The target is a STAS domain-containing protein from Micrococcales, and the binder is a nanobody.

Target sequence: MTLNTHRRGPVRVLDAPDGHDVIIEGRLDVHTVPDIRDAIHAVINEGPGELRLHLGDAEIGDATGLGVIVHLHRRATRAERRLLLVDASDRTTRLLRGCRLERILAPRHPVSDGVTVAPLTA

Starting nanobody: DVQLVESGGGLVQPGGSLRLSCAASGFTSSLRAMGWFRQAPGKEREFIGAIKLDSGIAFYAVSEKGRFTISRDNSKNTLYLQMNSLRPEDTAVYYCAANSTGSFKPERFGYWGQGTLVTVSS

Folding the sequences together gives this model.
């Protein structure tokens, strides 16, 4: 079966039933931030504990896209949840360090036996 | 050299349940993601959810509302889709897919099974 698609998927948010993991897929920019913000706010409000935001399929496309990550961190903190960023690209990592937000980056290769992110020095 | 074979489809009444299986064989050590898609007659293929093979965490399209559960048996390289409370709208060919990148973007899935038909009808 062949699907001839030139379709660009919209930005997507995928969540895990554990209440602790969510994926952003697509470009974070002025056009997509409202939908991303709304979806992640809903996830933040559904439970306690760490929230890992998976960015391996995401691209920060402009200052608004970077700004939504700052906003989500503040919103999660207000809800007494720790936001961690997982699988961030080298570019995303550099942008976050430029904003002094490197403390919310998870180690690149988390321990596989749990959802707890342990710091790795190396 | 990865082969994916789905099984478990069939005819089921509304409200019923099915468990689909996807057996992976060949060079499976390279795989990073496995997931499920479906395509109803006359509609575009739809992502259901996928699992990151290193962490074992499954993620779902928000629209699925918890009726479907993805799991796996690591010792058998088998992915499952448990479908509950089935509706006529769930009638579709269900596909297993995999990739070596870990991305959940539909275009990044390079290995596909042949599909298994699920028919939900009175």
């Amino acid at each position: 079966m062949t699907l001839n698609t030139h379709r660009r998927g919209p930005v997507r948010v995928l969540d895990a039933p554990d209440g602790h993991d969510v994926i952003i897929e697509g470009r974070l920019d002025v056009h997509t931030v409202p939908d991303i913000r709304d979806a992640i706010h809903a996830v933040i409000n559904e439970g306690p504990g760490e929230l890992r935001l998976h960015l391996g399929d995401a691209e920060i496309g402009d200052a608004t896209g970077l700004g939504v990550i700052v906003h989500l961190h503040r919103r999660a903190t207000r809800a007494e949840r720790r936001l961690l960023l997982v699988d961030a690209s080298d570019r995303t990592t550099r942008l976050l360090r430029g904003c002094r937000l490197e403390r919310i980056l998870a180690p690149r290769h988390p321990v596989s036996d749990g959802v707890t992110v342990a710091p790795l020095t190396a | 050299d990865v082969q994916l074979v789905e099984s478990g489809g069939g005819l089921v009444q509304p409200g019923g349940s099915l468990r689909l299986s996807c057996a992976a064989s060949g060079f499976t050590s390279s795989l990073r993601a496995m997931g499920w898609f479906r395509q109803a007659p006359g509609k575009e293929r739809e992502f259901i959810g996928a699992i990151k093979l290193d962490s074992g965490i499954a993620f779902y399209a928000v629209s699925e509302k918890g009726r479907f559960t993805i799991s796996r048996d690591n010792s058998k390289n088998t992915l499952y889709l448990q479908m509950n409370s089935l509706r006529p709208e769930d009638t579709a060919v269900y596909y297993c897919a995999a990739n070596s990148t870990g991305s959940f973007k539909p275009e990044r899935f390079g290995y596909w099974g042949q599909g298994t038909l699920v028919t939900v009808s009175s």

The site spans several target strands and adjoining loops, where hydrophobic L14 and I23 lie among R12 and the acidic D15, D18, D21, E25 and D57. Numbering is sequential along each chain, not by an antibody scheme. All structures and effects described here are model-based predictions, untested by experiment. Each variant is compared with the baseline, the best design so far.

## Variant 1: F59M

F59M is likely a major setback. In CDR2, F59 rests against target L14, D15, A16, D21, V22, I23 and H54. With methionine, no reliable binding arrangement emerges, suggesting that a flexible chain cannot replace the broad ring.

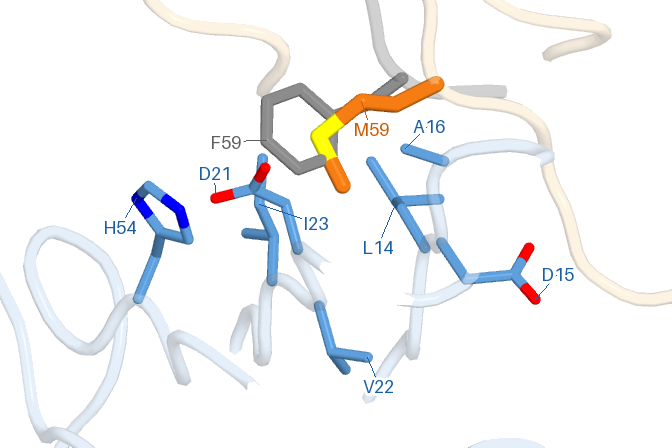
F59M, with the old side chain gray, the new one orange, and target residues including L14, I23 and H54 blue. Dashes in these pictures mark polar contacts in a single prediction; the text counts only contacts that most of the models share.

## Variant 2: A58L+S103R

Should A58L+S103R be made, recognition of the target is predicted to deteriorate. CDR2 position 58 still only grazes the target. In CDR3, R103 replaces serine's hydrogen bond to target D57 with a salt bridge and bonds to target G56's backbone. Binder R108 also pairs with D57, but binder F104 loses its backbone bond there. New contacts need not add up to a gain.

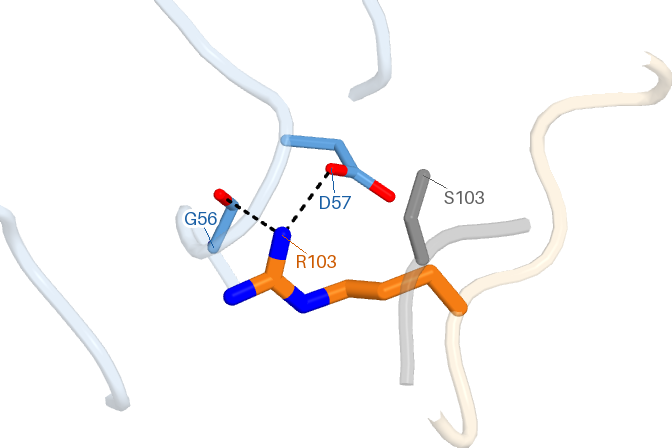
S103R beside target G56 and D57.

## Variant 3: D54S+F104N

Following D54S+F104N, the complex shows severely impaired predicted binding. Binder D54 in CDR2 has no stable contact, whereas F104 in CDR3 covers target L14 and I23. The variant cannot be placed reliably, perhaps because that cover is lost, though neither mutation is isolated.

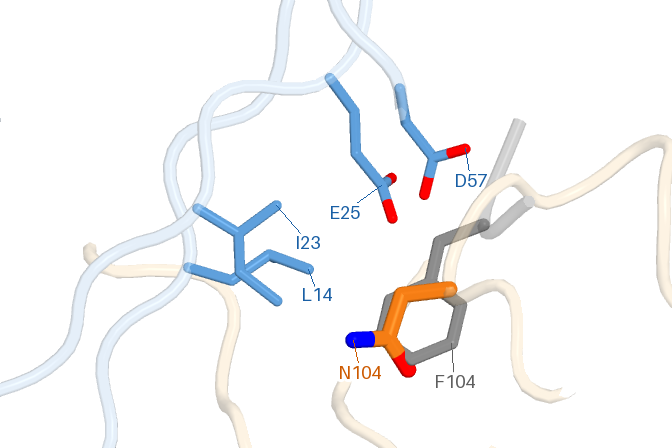
F104N near target L14, I23, E25 and D57.

## Variant 4: F104I

F104I is likely a large step backward. Isoleucine keeps the position hydrophobic, yet no convincing complex forms. Hydrophobicity alone apparently cannot reproduce the ring's fit against target L14 and I23.

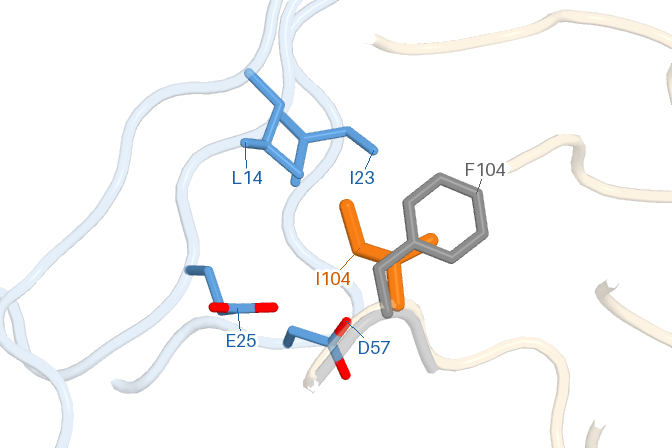
F104I overlaid on the earlier pose, with target L14, I23, E25 and D57.

## Variant 5: K105R

With K105R, recognition is expected to continue essentially unaltered. This CDR3 position loses contact with target D57 but keeps its positive charge, its packing against target E25 and its backbone hydrogen bond to that residue. The baseline retains lysine.

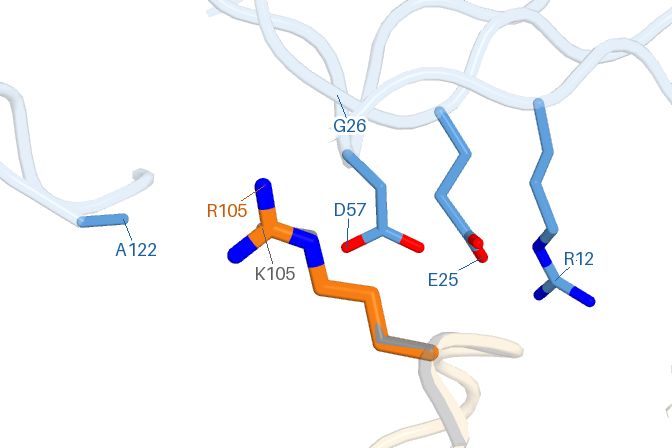
K105R near target R12, E25 and D57, with the old binder overlaid on the new pose.

## Variant 6: F104T+K105V

Following F104T+K105V, modelled binding improves. The nanobody shifts: T104 gives up phenylalanine's backbone bonds to target R12 and D57, but touches I23 and hydrogen-bonds to E25. Binder V105 preserves lysine's contacts. Threonine's small, hydroxyl-bearing side chain may suit this boundary between hydrophobic and acidic surface, although credit belongs to the pair. Both mutations enter the baseline.

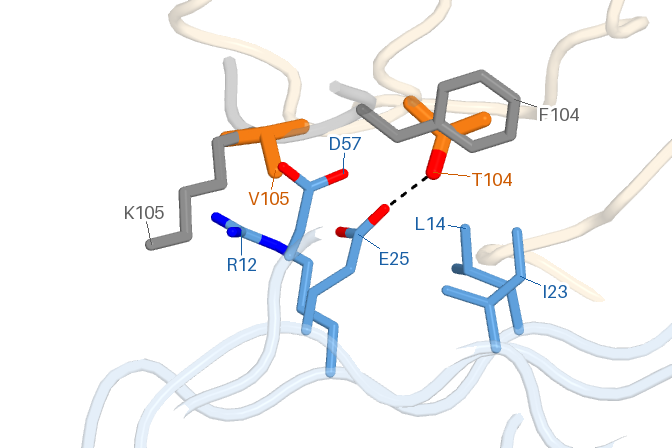
F104T+K105V with target R12, L14, I23, E25 and D57.

## Variant 7: A58K+V105L

A58K+V105L is likely a serious setback. Binder K58 remains peripheral, while L105 loses the backbone bond to target E25. The nanobody moves, separating its T104 from target I23 and its P106 from target R12. Leucine may fit this loop poorly, but the added lysine could also be responsible.

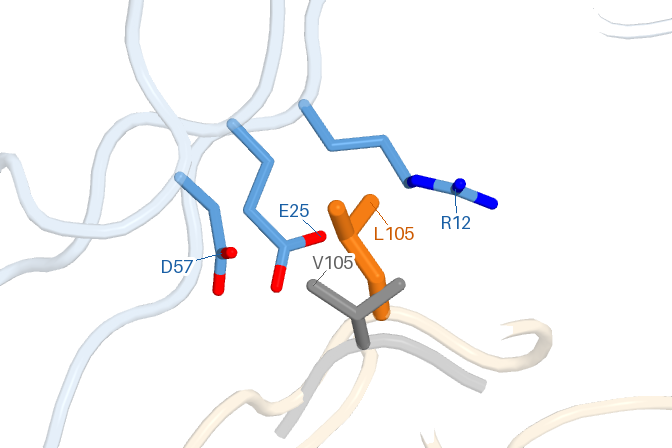
V105L beside target R12, E25 and D57.

## Variant 8: K52T+I57Y

Should K52T+I57Y be made, predicted recognition deteriorates sharply. In CDR2, K52 only brushes target I23, and I57 leans on target D21. No dependable pose remains afterward. Tyrosine may be too bulky, or losing a positive charge near this acidic surface may matter.

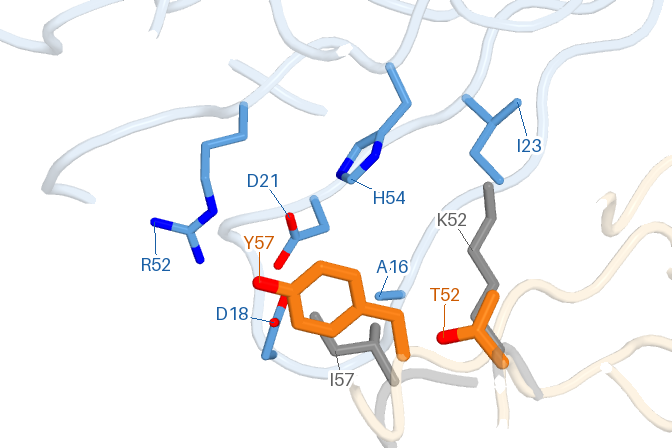
K52T+I57Y overlaid on the earlier pose, with target residues including D18, D21 and I23.

## Variant 9: I57V

After I57V, the complex shows impaired binding in the model. Isoleucine packs against target D21, whereas valine, one carbon smaller, merely skims A16, D18 and D21. The extra carbon seems useful.

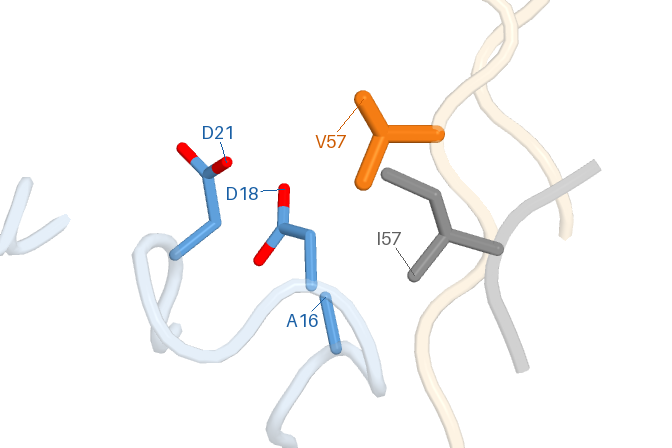
I57V near target A16, D18 and D21.

## Variant 10: A58D

A58D is likely an improvement. Alanine hardly reaches target D15, A16 and P17, while aspartate settles against P17. No salt bridge appears, so closer packing is a plausible explanation, despite the acidic neighborhood. D58 joins the baseline.

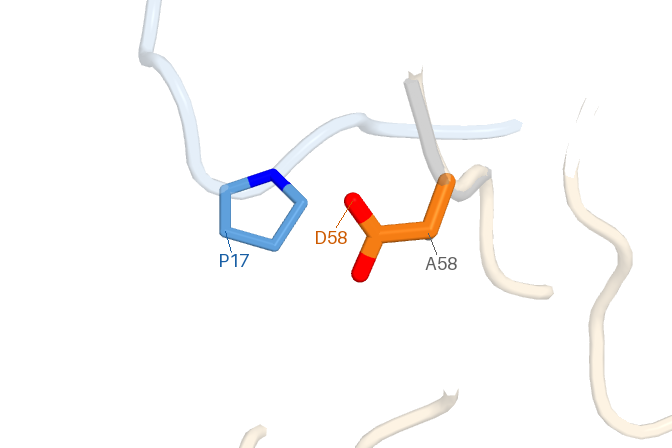
A58D beside target P17.

## Variant 11: I57V alongside D58

If I57V is made on this baseline, recognition is again expected to deteriorate. This time valine keeps the packing against target D21, so the contacts do not explain the loss.

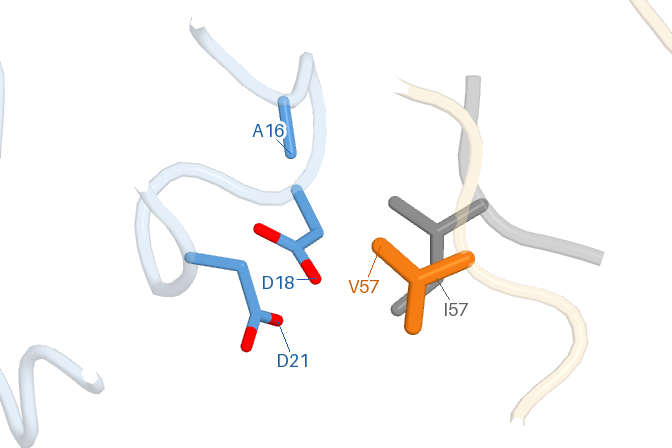
I57V with target A16, D18 and D21.

## Variant 12: I57P+T104R

Following I57P+T104R, computed binding is greatly impaired. In the baseline, I57 meets target D21, while T104 touches target L14 and I23 and bonds to E25. The variant has no trustworthy placement. Proline could distort CDR2, and arginine could crowd CDR3.

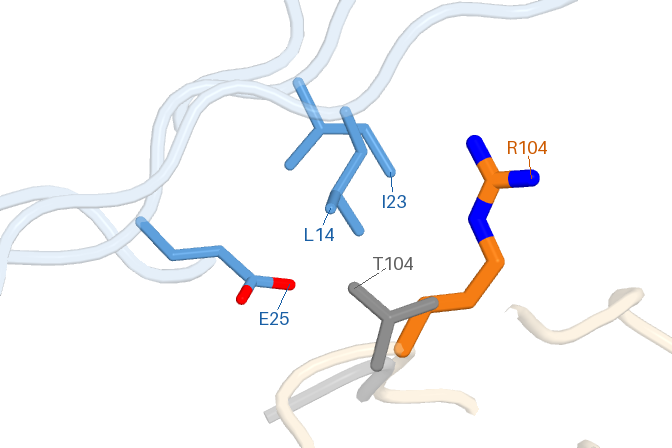
T104R overlaid on the earlier pose, with target L14, I23 and E25.

## Variant 13: P106D+R108K

P106D+R108K is likely a gain. In CDR3, proline's packing against target R12 gives way to an aspartate salt bridge, while binder position 108 stays at the fringe of target D57. Charge pairing is the apparent benefit, though it is not tested separately. Both mutations are carried forward.

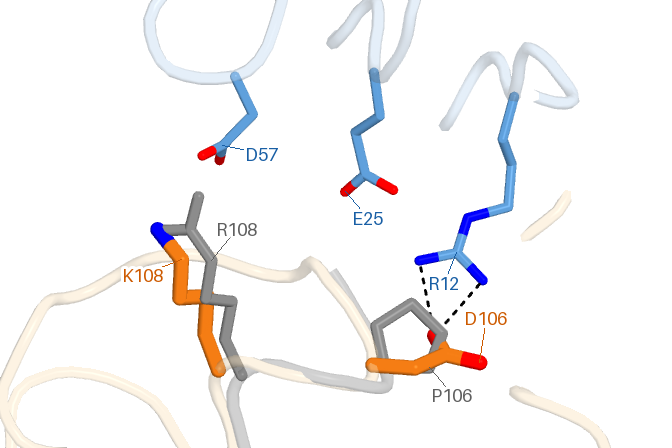
P106D+R108K with target R12, E25 and D57.

## Variant 14: T104R

Should T104R be made alone, recognition is predicted to deteriorate markedly. Threonine's hydrogen bond to target E25, backbone bond to R12 and contact with L14 disappear, leaving arginine against I23. As the nanobody shifts, its I57 leaves target D21 and its F59 leaves target V22. A long, charged side chain here seems to unsettle CDR2 as well.

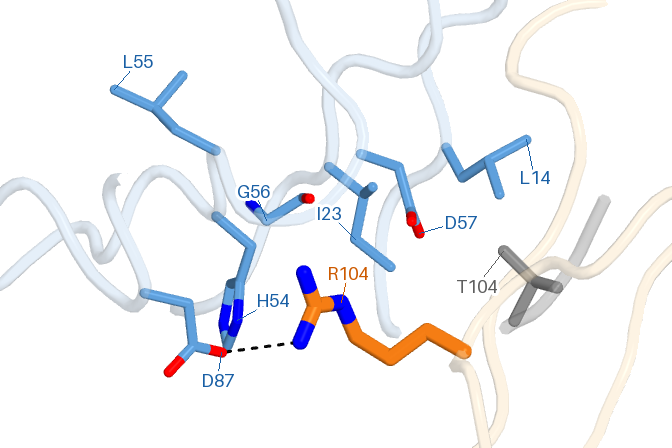
T104R among target residues including L14, I23, H54 and D57.

## Variant 15: D58M+V105E

Following D58M+V105E, predicted binding is impaired. Binder M58 loosens the contact with target P17. Binder E105 makes a backbone bond to target E25 but brings negative charge close to target D57. Lost packing and repulsion may both contribute.

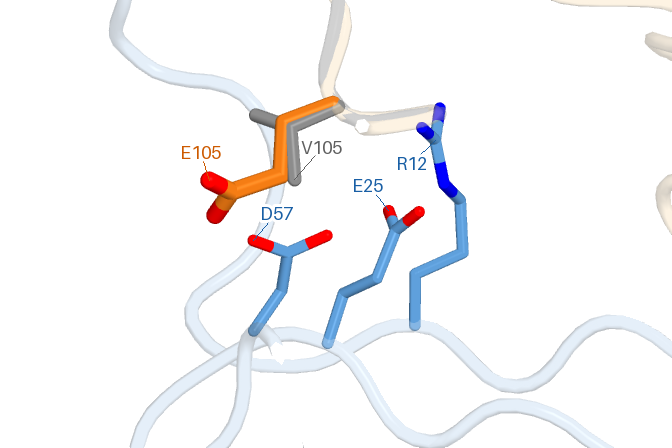
V105E near target R12, E25 and D57, with the old binder overlaid on the new pose.

## Variant 16: I57E+D58S

I57E+D58S is likely a substantial setback. Binder E57 touches target A16 and D21, but probably suffers repulsion from D18 and D21. Binder S58 slips from target P17, and binder F59 loses target V22 and H54. A new contact between binder V62 and target A39 does not appear to compensate.

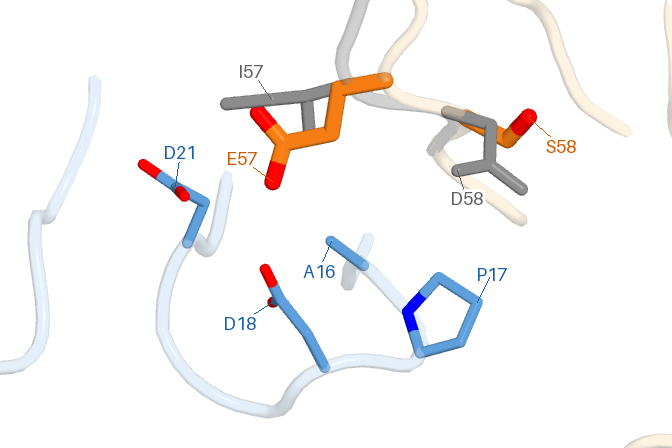
I57E+D58S with target A16, P17, D18 and D21.

## Variant 17: S103D

With S103D, recognition is expected to deteriorate severely. Serine donates a hydrogen bond to target D57, whereas aspartate sets one carboxylate beside another, probably turning attraction into repulsion.

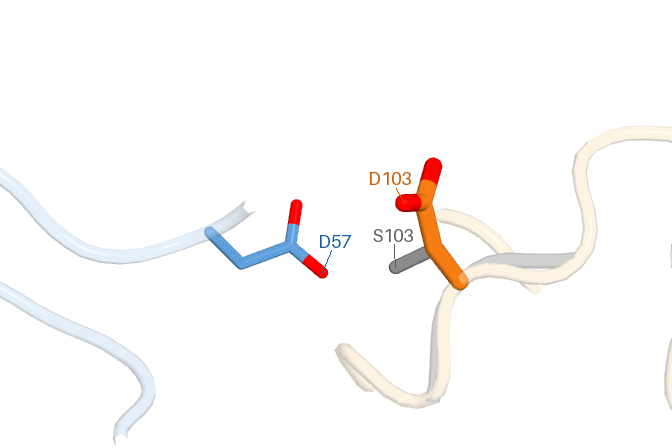
S103D beside target D57, with the old binder overlaid on the new pose.

## Variant 18: S103G+V105T

After S103G+V105T, the complex shows much weaker predicted binding. Binder G103 loses the hydrogen bond to target D57, while T105 retains valine's contacts with target E25 and D57. The missing serine hydroxyl or a floppier loop may explain this, though threonine could contribute.

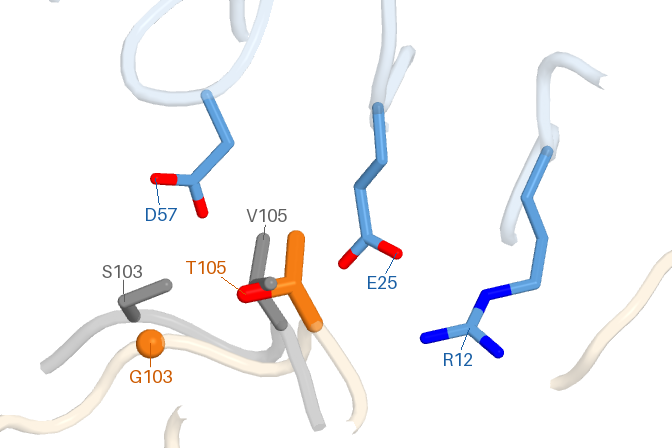
S103G+V105T with target R12, E25 and D57.

## The resulting design

The best design carries A58D+F104T+K105V+P106D+R108K. It is predicted to bind far better than the starting nanobody, with a confidently modelled interface.

Final sequence: DVQLVESGGGLVQPGGSLRLSCAASGFTSSLRAMGWFRQAPGKEREFIGAIKLDSGIDFYAVSEKGRFTISRDNSKNTLYLQMNSLRPEDTAVYYCAANSTGSTVDEKFGYWGQGTLVTVSS

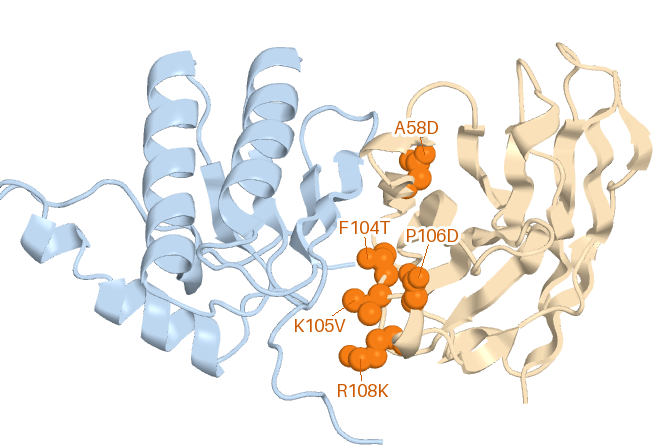
The final complex, with the target pale blue, the binder pale orange and the changed side chains as orange spheres.

## What this target wants

Around CDR2, the predictions favor aromatic F59 across the target patch containing L14, I23 and H54, flanked by isoleucine at binder position 57 against target D21 and aspartate at 58 against target P17. The framework also contributes, though it is never varied: F47 meets target R12 and L14, V62 meets V13, and Y60 and K65 hold target D15 through a backbone hydrogen bond and a salt bridge, respectively.

In CDR3, they favor compact side chains with specific partners: S103 hydrogen-bonding to target D57, T104 bonding to target E25, V105 lying against both, and D106 pairing with target R12. The last three are supported as parts of double mutations.

The predictions disfavor replacing the ring at binder position 59 with methionine, shortening I57, or putting isoleucine or arginine at 104. Negative charge needs careful placement: the favored design carries it at binder positions 58 and 106, while variants with it at 57, 103 or 105, close to the target's own acids, all fare worse.